Our target is a glycosyl hydrolase family 98 putative carbohydrate-binding module domain-containing protein from Streptomyces, possibly just one domain of it.

Target sequence: MLVEAGLERVSDGLHTEPELTRGRSYKLAVACAGKGKITLSIALKDPIRRTMECDGVPLRQRLTASAAKVRIDTEGMPGSTGMVAWRLDKADK

Starting nanobody, numbered sequentially along the chain: QVQLVESGGGLVQAGDSLRLSCAASGRTPSFYAMGWFRQALGKEREFVAVIDTVFGSTYYTDSVKGRFTISRDNAKNTVYLQMNSLKPEDTAVYYCARLRRIRYSSGISAEGVDYWGQGTQVTVSS

A model of the two together, with the target as the first chain:
Amino acid sequence: MLVEAGLERVSDGLHTEPELTRGRSYKLAVACAGKGKITLSIALKDPIRRTMECDGVPLRQRLTASAAKVRIDTEGMPGSTGMVAWRLDKADK
Amino acid sequence: QVQLVESGGGLVQAGDSLRLSCAASGRTPSFYAMGWFRQALGKEREFVAVIDTVFGSTYYTDSVKGRFTISRDNAKNTVYLQMNSLKPEDTAVYYCARLRRIRYSSGISAEGVDYWGQGTQVTVSS
């Protein structure tokens, strides 16, 4: 079930804090297309940080909410351009 | 330069179905979304449905959920709106739109639209 999704420029980035159910699992998909790289940050109790190319290939990340609100952010590295797309879904379990 | 060409509008009776098509031509960014807005006489243009070209994520305004289905054919650069169980309140000019920004949690508005089609009339009589 879709929780949140969006399209933004790499320079603006994904910046969201969805309301989640503590202890429930979610699936995040992020894709970047253009030049350069982005960093993905998920502010869990054990933080997740991933670097990904802006080559159009989706990164898929499962997460378990450690709080009712979880920050999810992307930042373009210097010189990076393009578009970022994302979707967050409830996982089965 | 981008052009959006709608087709499939018409006059039908309540309960009927119609399928709208929107063919996009011109420059295509790597990531974008396509959607439909509608404007009834004397009213503001309102969001109907959208599909992104990245993950295929779809969103619908509440009044059409379960009745309308948006889909895309990437090979033809075409988006469709299947409208089932039509009601007189669905009567409007339907506009195809290309969106460069979507924020599902904030609602989908015309602010994210960078190109509009010319519109196609859908009229549903009782």
């Amino acid at each position: 079930m879709l929780v949140e999704a969006g399209l933004e420029r790499v320079s603006d980035g994904l910046h969201t804090e969805p309301e989640l159910t503590r202890g429930r699992s979610y699936k995040l998909a992020v894709a970047c297309a253009g030049k350069g790289k982005i960093t993905l940050s998920i502010a869990l109790k054990d933080p997740i940080r991933r670097t990904m190319e802006c080559d159009g290939v989706p990164l898929r990340q499962r997460l378990t909410a450690s709080a009712a609100k979880v920050r999810i952010d992307t930042e373009g590295m210097p010189g990076s351009t393009g578009m970022v797309a994302w979707r967050l879904d409830k996982a089965d379990k | 330069q981008v052009q959006l060409v709608e087709s499939g509008g018409g006059l039908v009776q309540a309960g009927d179905s119609l399928r709208l098509s929107c063919a996009a031509s011109g420059r295509t960014p790597s990531f974008y979304a396509m959607g439909w807005f509608r404007q009834a006489l004397g009213k503001e243009r309102e969001f109907v449905a959208v599909i992104d070209t990245v993950f295929g994520s779809t969103y619908y305004t509440d009044s059409v959920k379960g009745r309308f289905t948006i889909s895309r054919d990437n090979a033809k650069n075409t988006v469709y709106l299947q409208m089932n169980s039509l009601k007189p309140e669905d009567t409007a000019v339907y506009y195809c739109a290309r969106l460069r920004r979507i924020r599902y949690s904030s609602g989908i508005s015309a602010e994210g639209v960078d190109y509009w089609g010319q519109g196609t009339q859908v009229t549903v009589s009782s």

Every structure and outcome here comes from prediction, and no binding has been measured.

We begin with S57N in the nanobody's CDR2 and I102V in its CDR3, and predicted binding is weaker than in the starting design, our first baseline. Asparagine keeps serine's hydrogen bond to target R87 and adds contact with target A5. Valine keeps the backbone hydrogen bond to target L7 but, being a carbon shorter, stops packing against it, while binder F31 now touches that leucine. The lost packing may matter, though we cannot separate the substitutions.

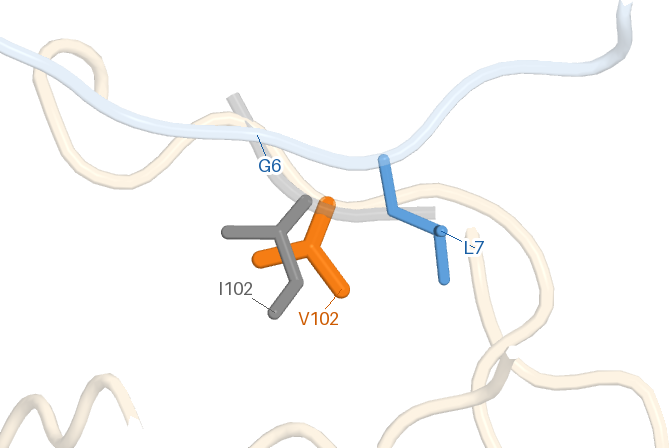
I102V beside target G6 and L7, with the old side chain gray, the new one orange and target residues blue. Dashes in these pictures mark polar contacts in a single prediction; some don't hold up in repeat predictions, and the text doesn't count them.

Round two pairs Y32R in CDR1 with Y104M in CDR3, and the modelled interaction gets weaker. Binder Y32 only grazes target L7, whereas arginine lies against target A5 and G6 and hydrogen bonds to the backbone of G6 and W86. Methionine still touches target L2, but its backbone bonds to V3 instead of A5. The nanobody sits differently, so the new bonds belong to another arrangement and do not simply add to the old one.

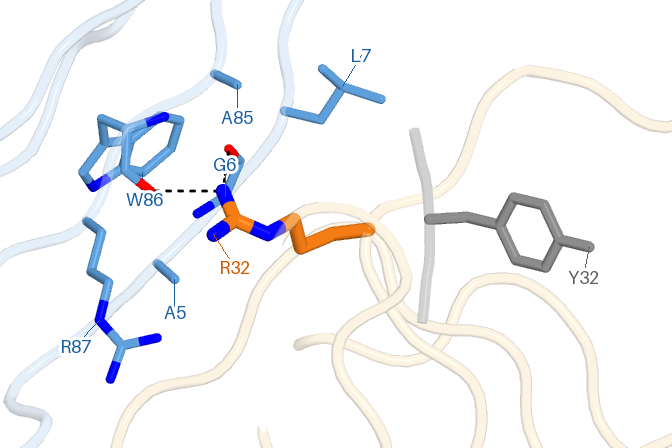
Y32R near target A5, G6 and W86, with the old binder laid onto the new pose.

With F31I in CDR1 and F55V in CDR2, the design scores far below the baseline. Binder F31 normally covers target A31, C32, A33, M83 and A85, while binder F55 covers target A29, V30, P58, A85, W86 and R87. After the change, no placement is predicted with confidence. That surface is rich in small nonpolar side chains, and broad rings probably cover it better than short, branched groups.

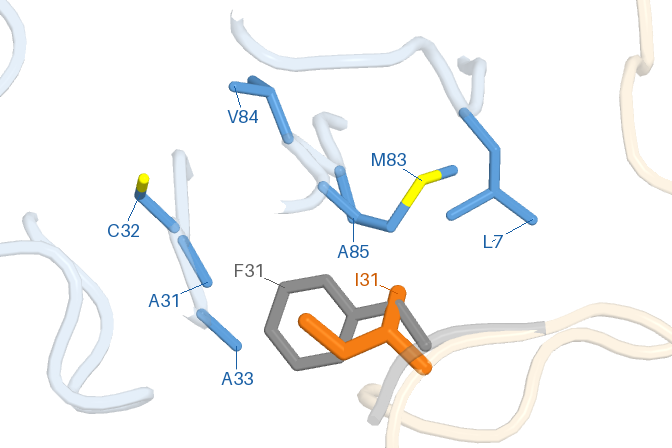
F31I near target A31, C32, A33 and M83, with the variant laid onto the earlier pose.

Round four tries I102L and Y104S in CDR3, and it comes out behind in the prediction. The loop slides along the target: the backbone bond of binder 102 moves from target L7 to A5, and that of 104 from A5 to V3. Binder Y32 gains contacts, but F31 leaves target A31, C32 and A33. The original side chains may help hold the loop in register.

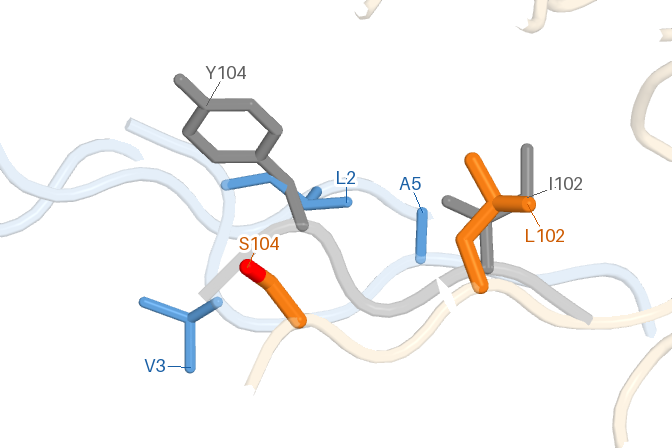
I102L and Y104S near target L2, V3 and A5, with the old binder laid onto the new pose.

Next come V54L and F55H in CDR2, and predicted binding is weaker. Binder V54 rests on target A85, next to the patch under F55. In the variant, the pose changes and neither position keeps a steady contact. Histidine may be too polar for this surface, or leucine too long.

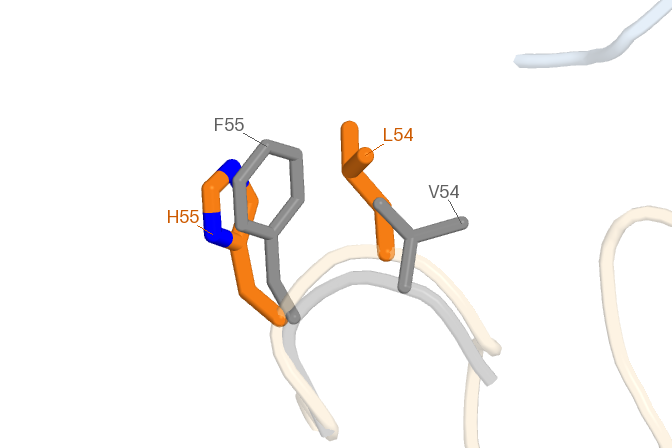
V54L and F55H, with the old binder laid onto the new pose and no target residue close enough to draw.

Round six combines R101V and I102V in CDR3, and the modelled interaction gets stronger. Binder R101 gives up a salt bridge with target E8, and its replacement only brushes target L7, E8, R9 and M83. This time V102 keeps both the backbone bond and the packing with L7. Binder R103 also loses its salt bridge to E8, and S105 its contact with target E4. These losses do not explain the gain, although removing a positive charge near target R9 could help. Both valines enter the baseline.

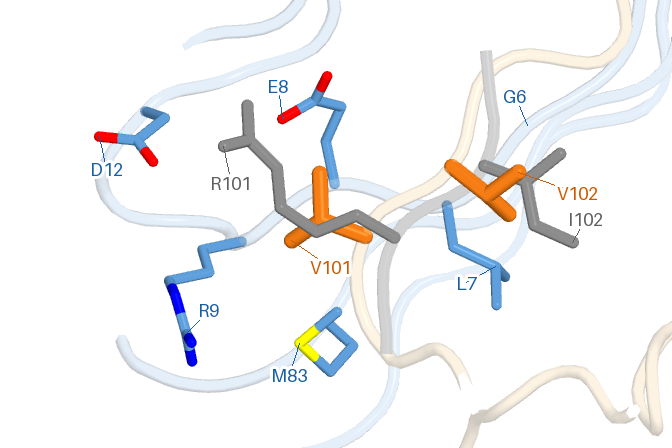
R101V and I102V near target L7, E8, R9 and M83.

Now we take F31I with F55Y, and the design falls far behind in the prediction. No reliable pose remains to show what replaces the phenylalanines' nonpolar contacts. Keeping a ring at binder 55 is therefore not enough when 31 is isoleucine, though tyrosine's hydroxyl could carry its own cost.

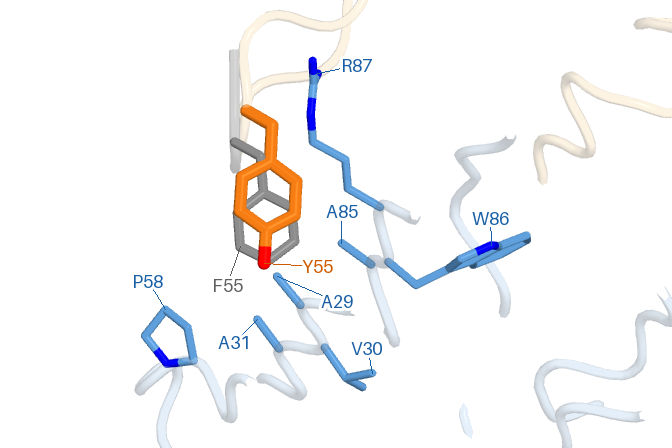
F55Y near target A29, V30, P58 and R87.

Round eight uses F31V with F55Y, and predicted binding is much weaker. Again the nanobody has no convincing placement. Valine offers even less surface to the patch around target A31 and M83, but with both positions changed, the blame stays shared.

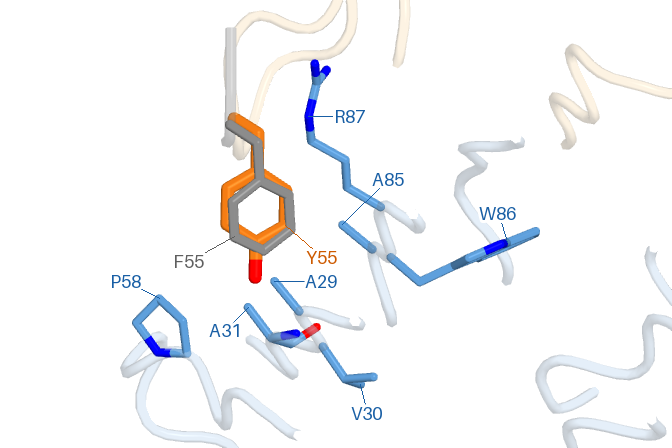
F55Y near target A29, P58, A85 and W86.

With V101R and V102P, the design scores below the baseline. Arginine forms salt bridges with target E8 and D12, yet it also lies against the positively charged R9. Proline preserves the backbone bond and packing with target L7. Binder S105 regains target E4, while R100 loses target M83. Repulsion may offset the salt bridges, or proline may constrain the loop unfavorably.

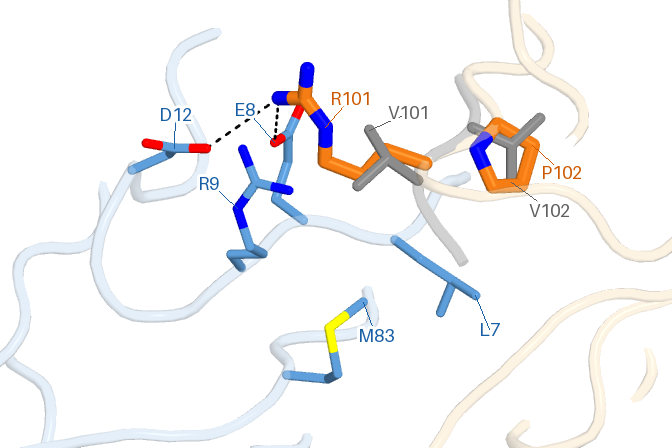
V101R and V102P near target L7, E8, R9 and D12.

Round ten brings F31S, V54S and R100V, one in each CDR, and the modelled interaction gets much weaker. In the baseline, binder R100 packs against target M83 close to R9, and F31 and V54 both cover target A85. The variant has no dependable pose. Small polar serines plausibly leave too little nonpolar surface, and whatever valine contributes is hidden.

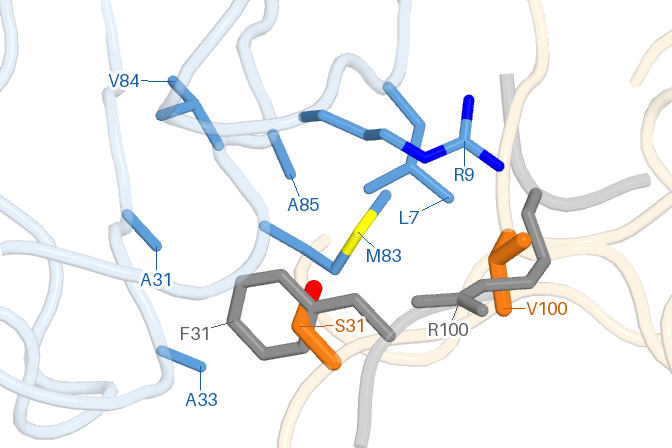
F31S and R100V near target R9, A31, M83 and A85.

Then we have P29S in CDR1 and R100L in CDR3, which come out ahead in the prediction. Binder 29 has no steady contact before or after. Leucine at 100 only skims target L7 and M83, but it removes a positive charge beside target R9. Relief of that repulsion is a reasonable guess, although serine could also affect the shape of CDR1. We carry both forward.

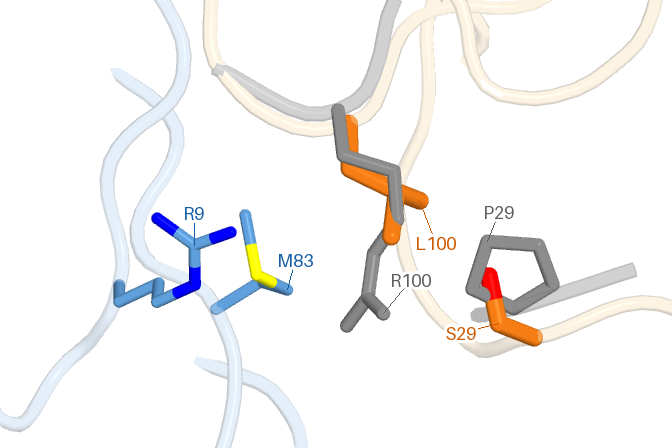
P29S and R100L, with target R9 and M83.

Round twelve puts V101R, V102P and S109R into CDR3, and predicted binding is far weaker. Binder V101 now packs against target R9, and arginine trades that neutral contact for salt bridges to E8 and D12, with like charges close together. Proline holds on to target L7, and binder S105 picks up target E4. Position 109 makes no steady contact either way. Once more, salt bridges bring no net predicted benefit.

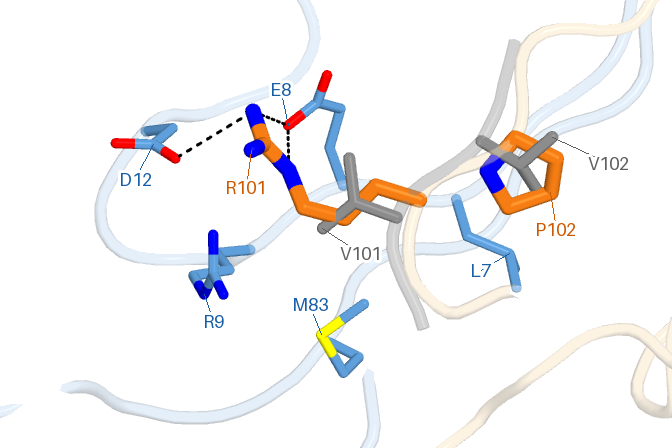
V101R and V102P beside target L7, E8, R9 and D12.

Pairing S57N with V101R, we score far below the baseline. Asparagine retains the hydrogen bond to target R87, and arginine packs against target E8 instead of R9, without a salt bridge. Binder L100 gains packing on target M83, while F55 loses target V30. These modest changes hardly explain so large a drop. Still, restoring arginine at 101 now accompanies a loss even without proline beside it.

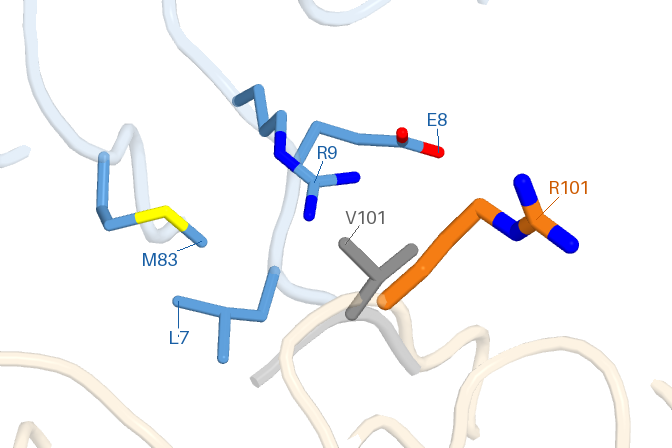
V101R near target L7, E8, R9 and M83.

Round fourteen tests V102L and R103S, and the modelled interaction gets far weaker. In the baseline, V102 holds target L7, while binder R103 packs against target W86 and hydrogen bonds to T16 and the backbone of H15. The variant cannot be placed confidently. Serine is presumably too short to span those partners, and leucine at 102 was also present when the loop slipped earlier.

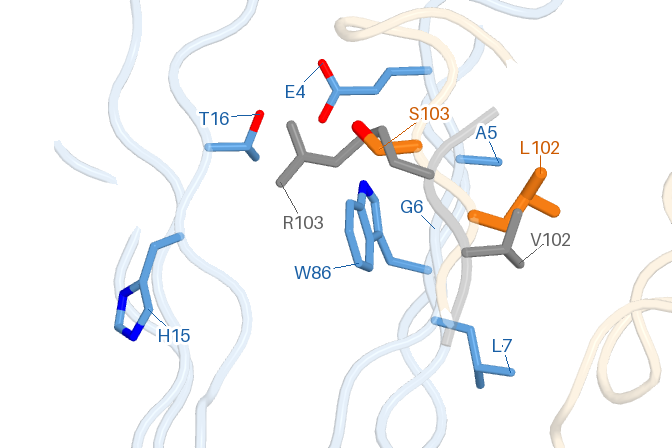
V102L and R103S near target L7, H15, T16 and W86.

With T53N and Y59R in CDR2 and E111D in CDR3, predicted binding is stronger. None of these positions steadily touches the target in either the baseline or the variant. Elsewhere, binder F55 gains a backbone hydrogen bond to target R87, and S105 packs against target E4. The effect may be indirect, through loop positioning, and no single substitution can take the credit. All three join the baseline.

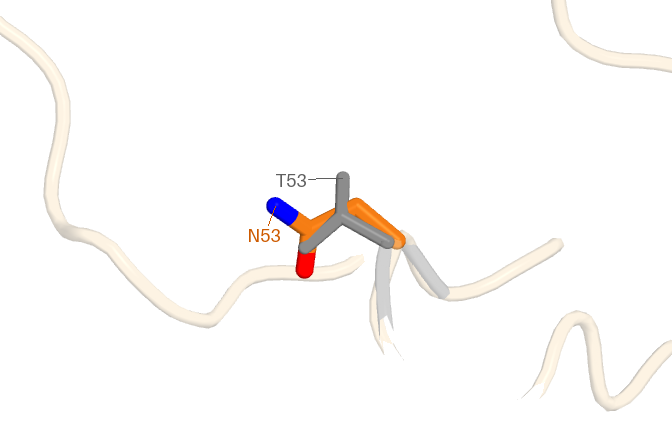
T53N, with no target residue close enough to draw.

Round sixteen makes F31W, F55I and S57L, and it lands far behind in the prediction. No trustworthy pose emerges. Tryptophan may be too bulky for the patch under binder F31, isoleucine lacks the flat face of F55, and leucine's side chain cannot replace serine's hydrogen bond to target R87.

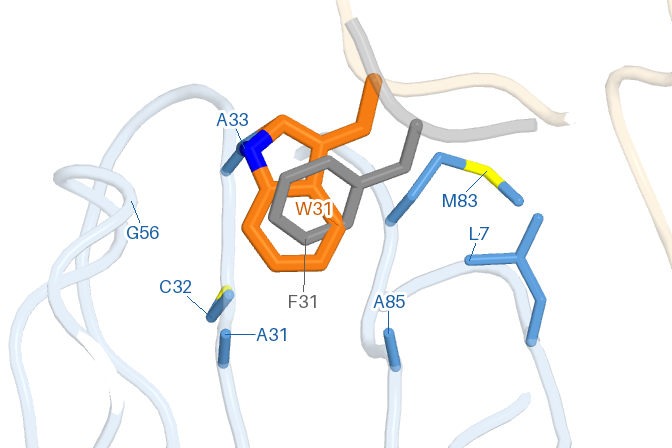
F31W near target A31, C32, A33 and M83.

So the best design comes from round fifteen, carrying P29S, T53N, Y59R, R100L, R101V, I102V and E111D. Its modelled interface is confident, and its predicted binding is much stronger than at the start.

Final sequence: QVQLVESGGGLVQAGDSLRLSCAASGRTSSFYAMGWFRQALGKEREFVAVIDNVFGSTRYTDSVKGRFTISRDNAKNTVYLQMNSLKPEDTAVYYCARLLVVRYSSGISADGVDYWGQGTQVTVSS

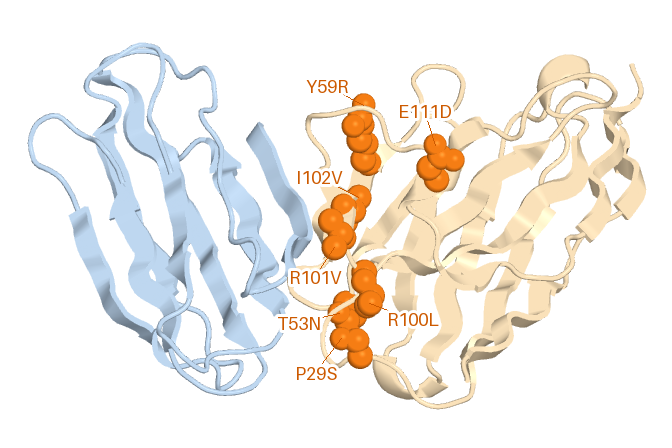
The whole final complex, with the target pale blue, the binder pale orange and side chains that differ from the start as orange spheres.

What does this target want? The predictions favor phenylalanines at binder 31 and 55, covering the largely nonpolar strand surface around target A31, M83 and A85. They are supported by a compact valine at 54 and a small hydrogen-bonding serine at 57, facing target R87.

In CDR3, the predictions favor valine at 102 and tyrosine at 104, with backbone bonds to target L7 and A5, and serine at 105 against target E4. Arginine at 103 supplies the reach to target H15 and W86, whereas neutral, nonpolar side chains suit 100 and 101.

Since the substitutions always come in groups, these preferences remain inferences. On that basis, avoid replacing the phenylalanines, shifting the register of CDR3, or placing positive charge beside target R9, even when it offers a salt bridge.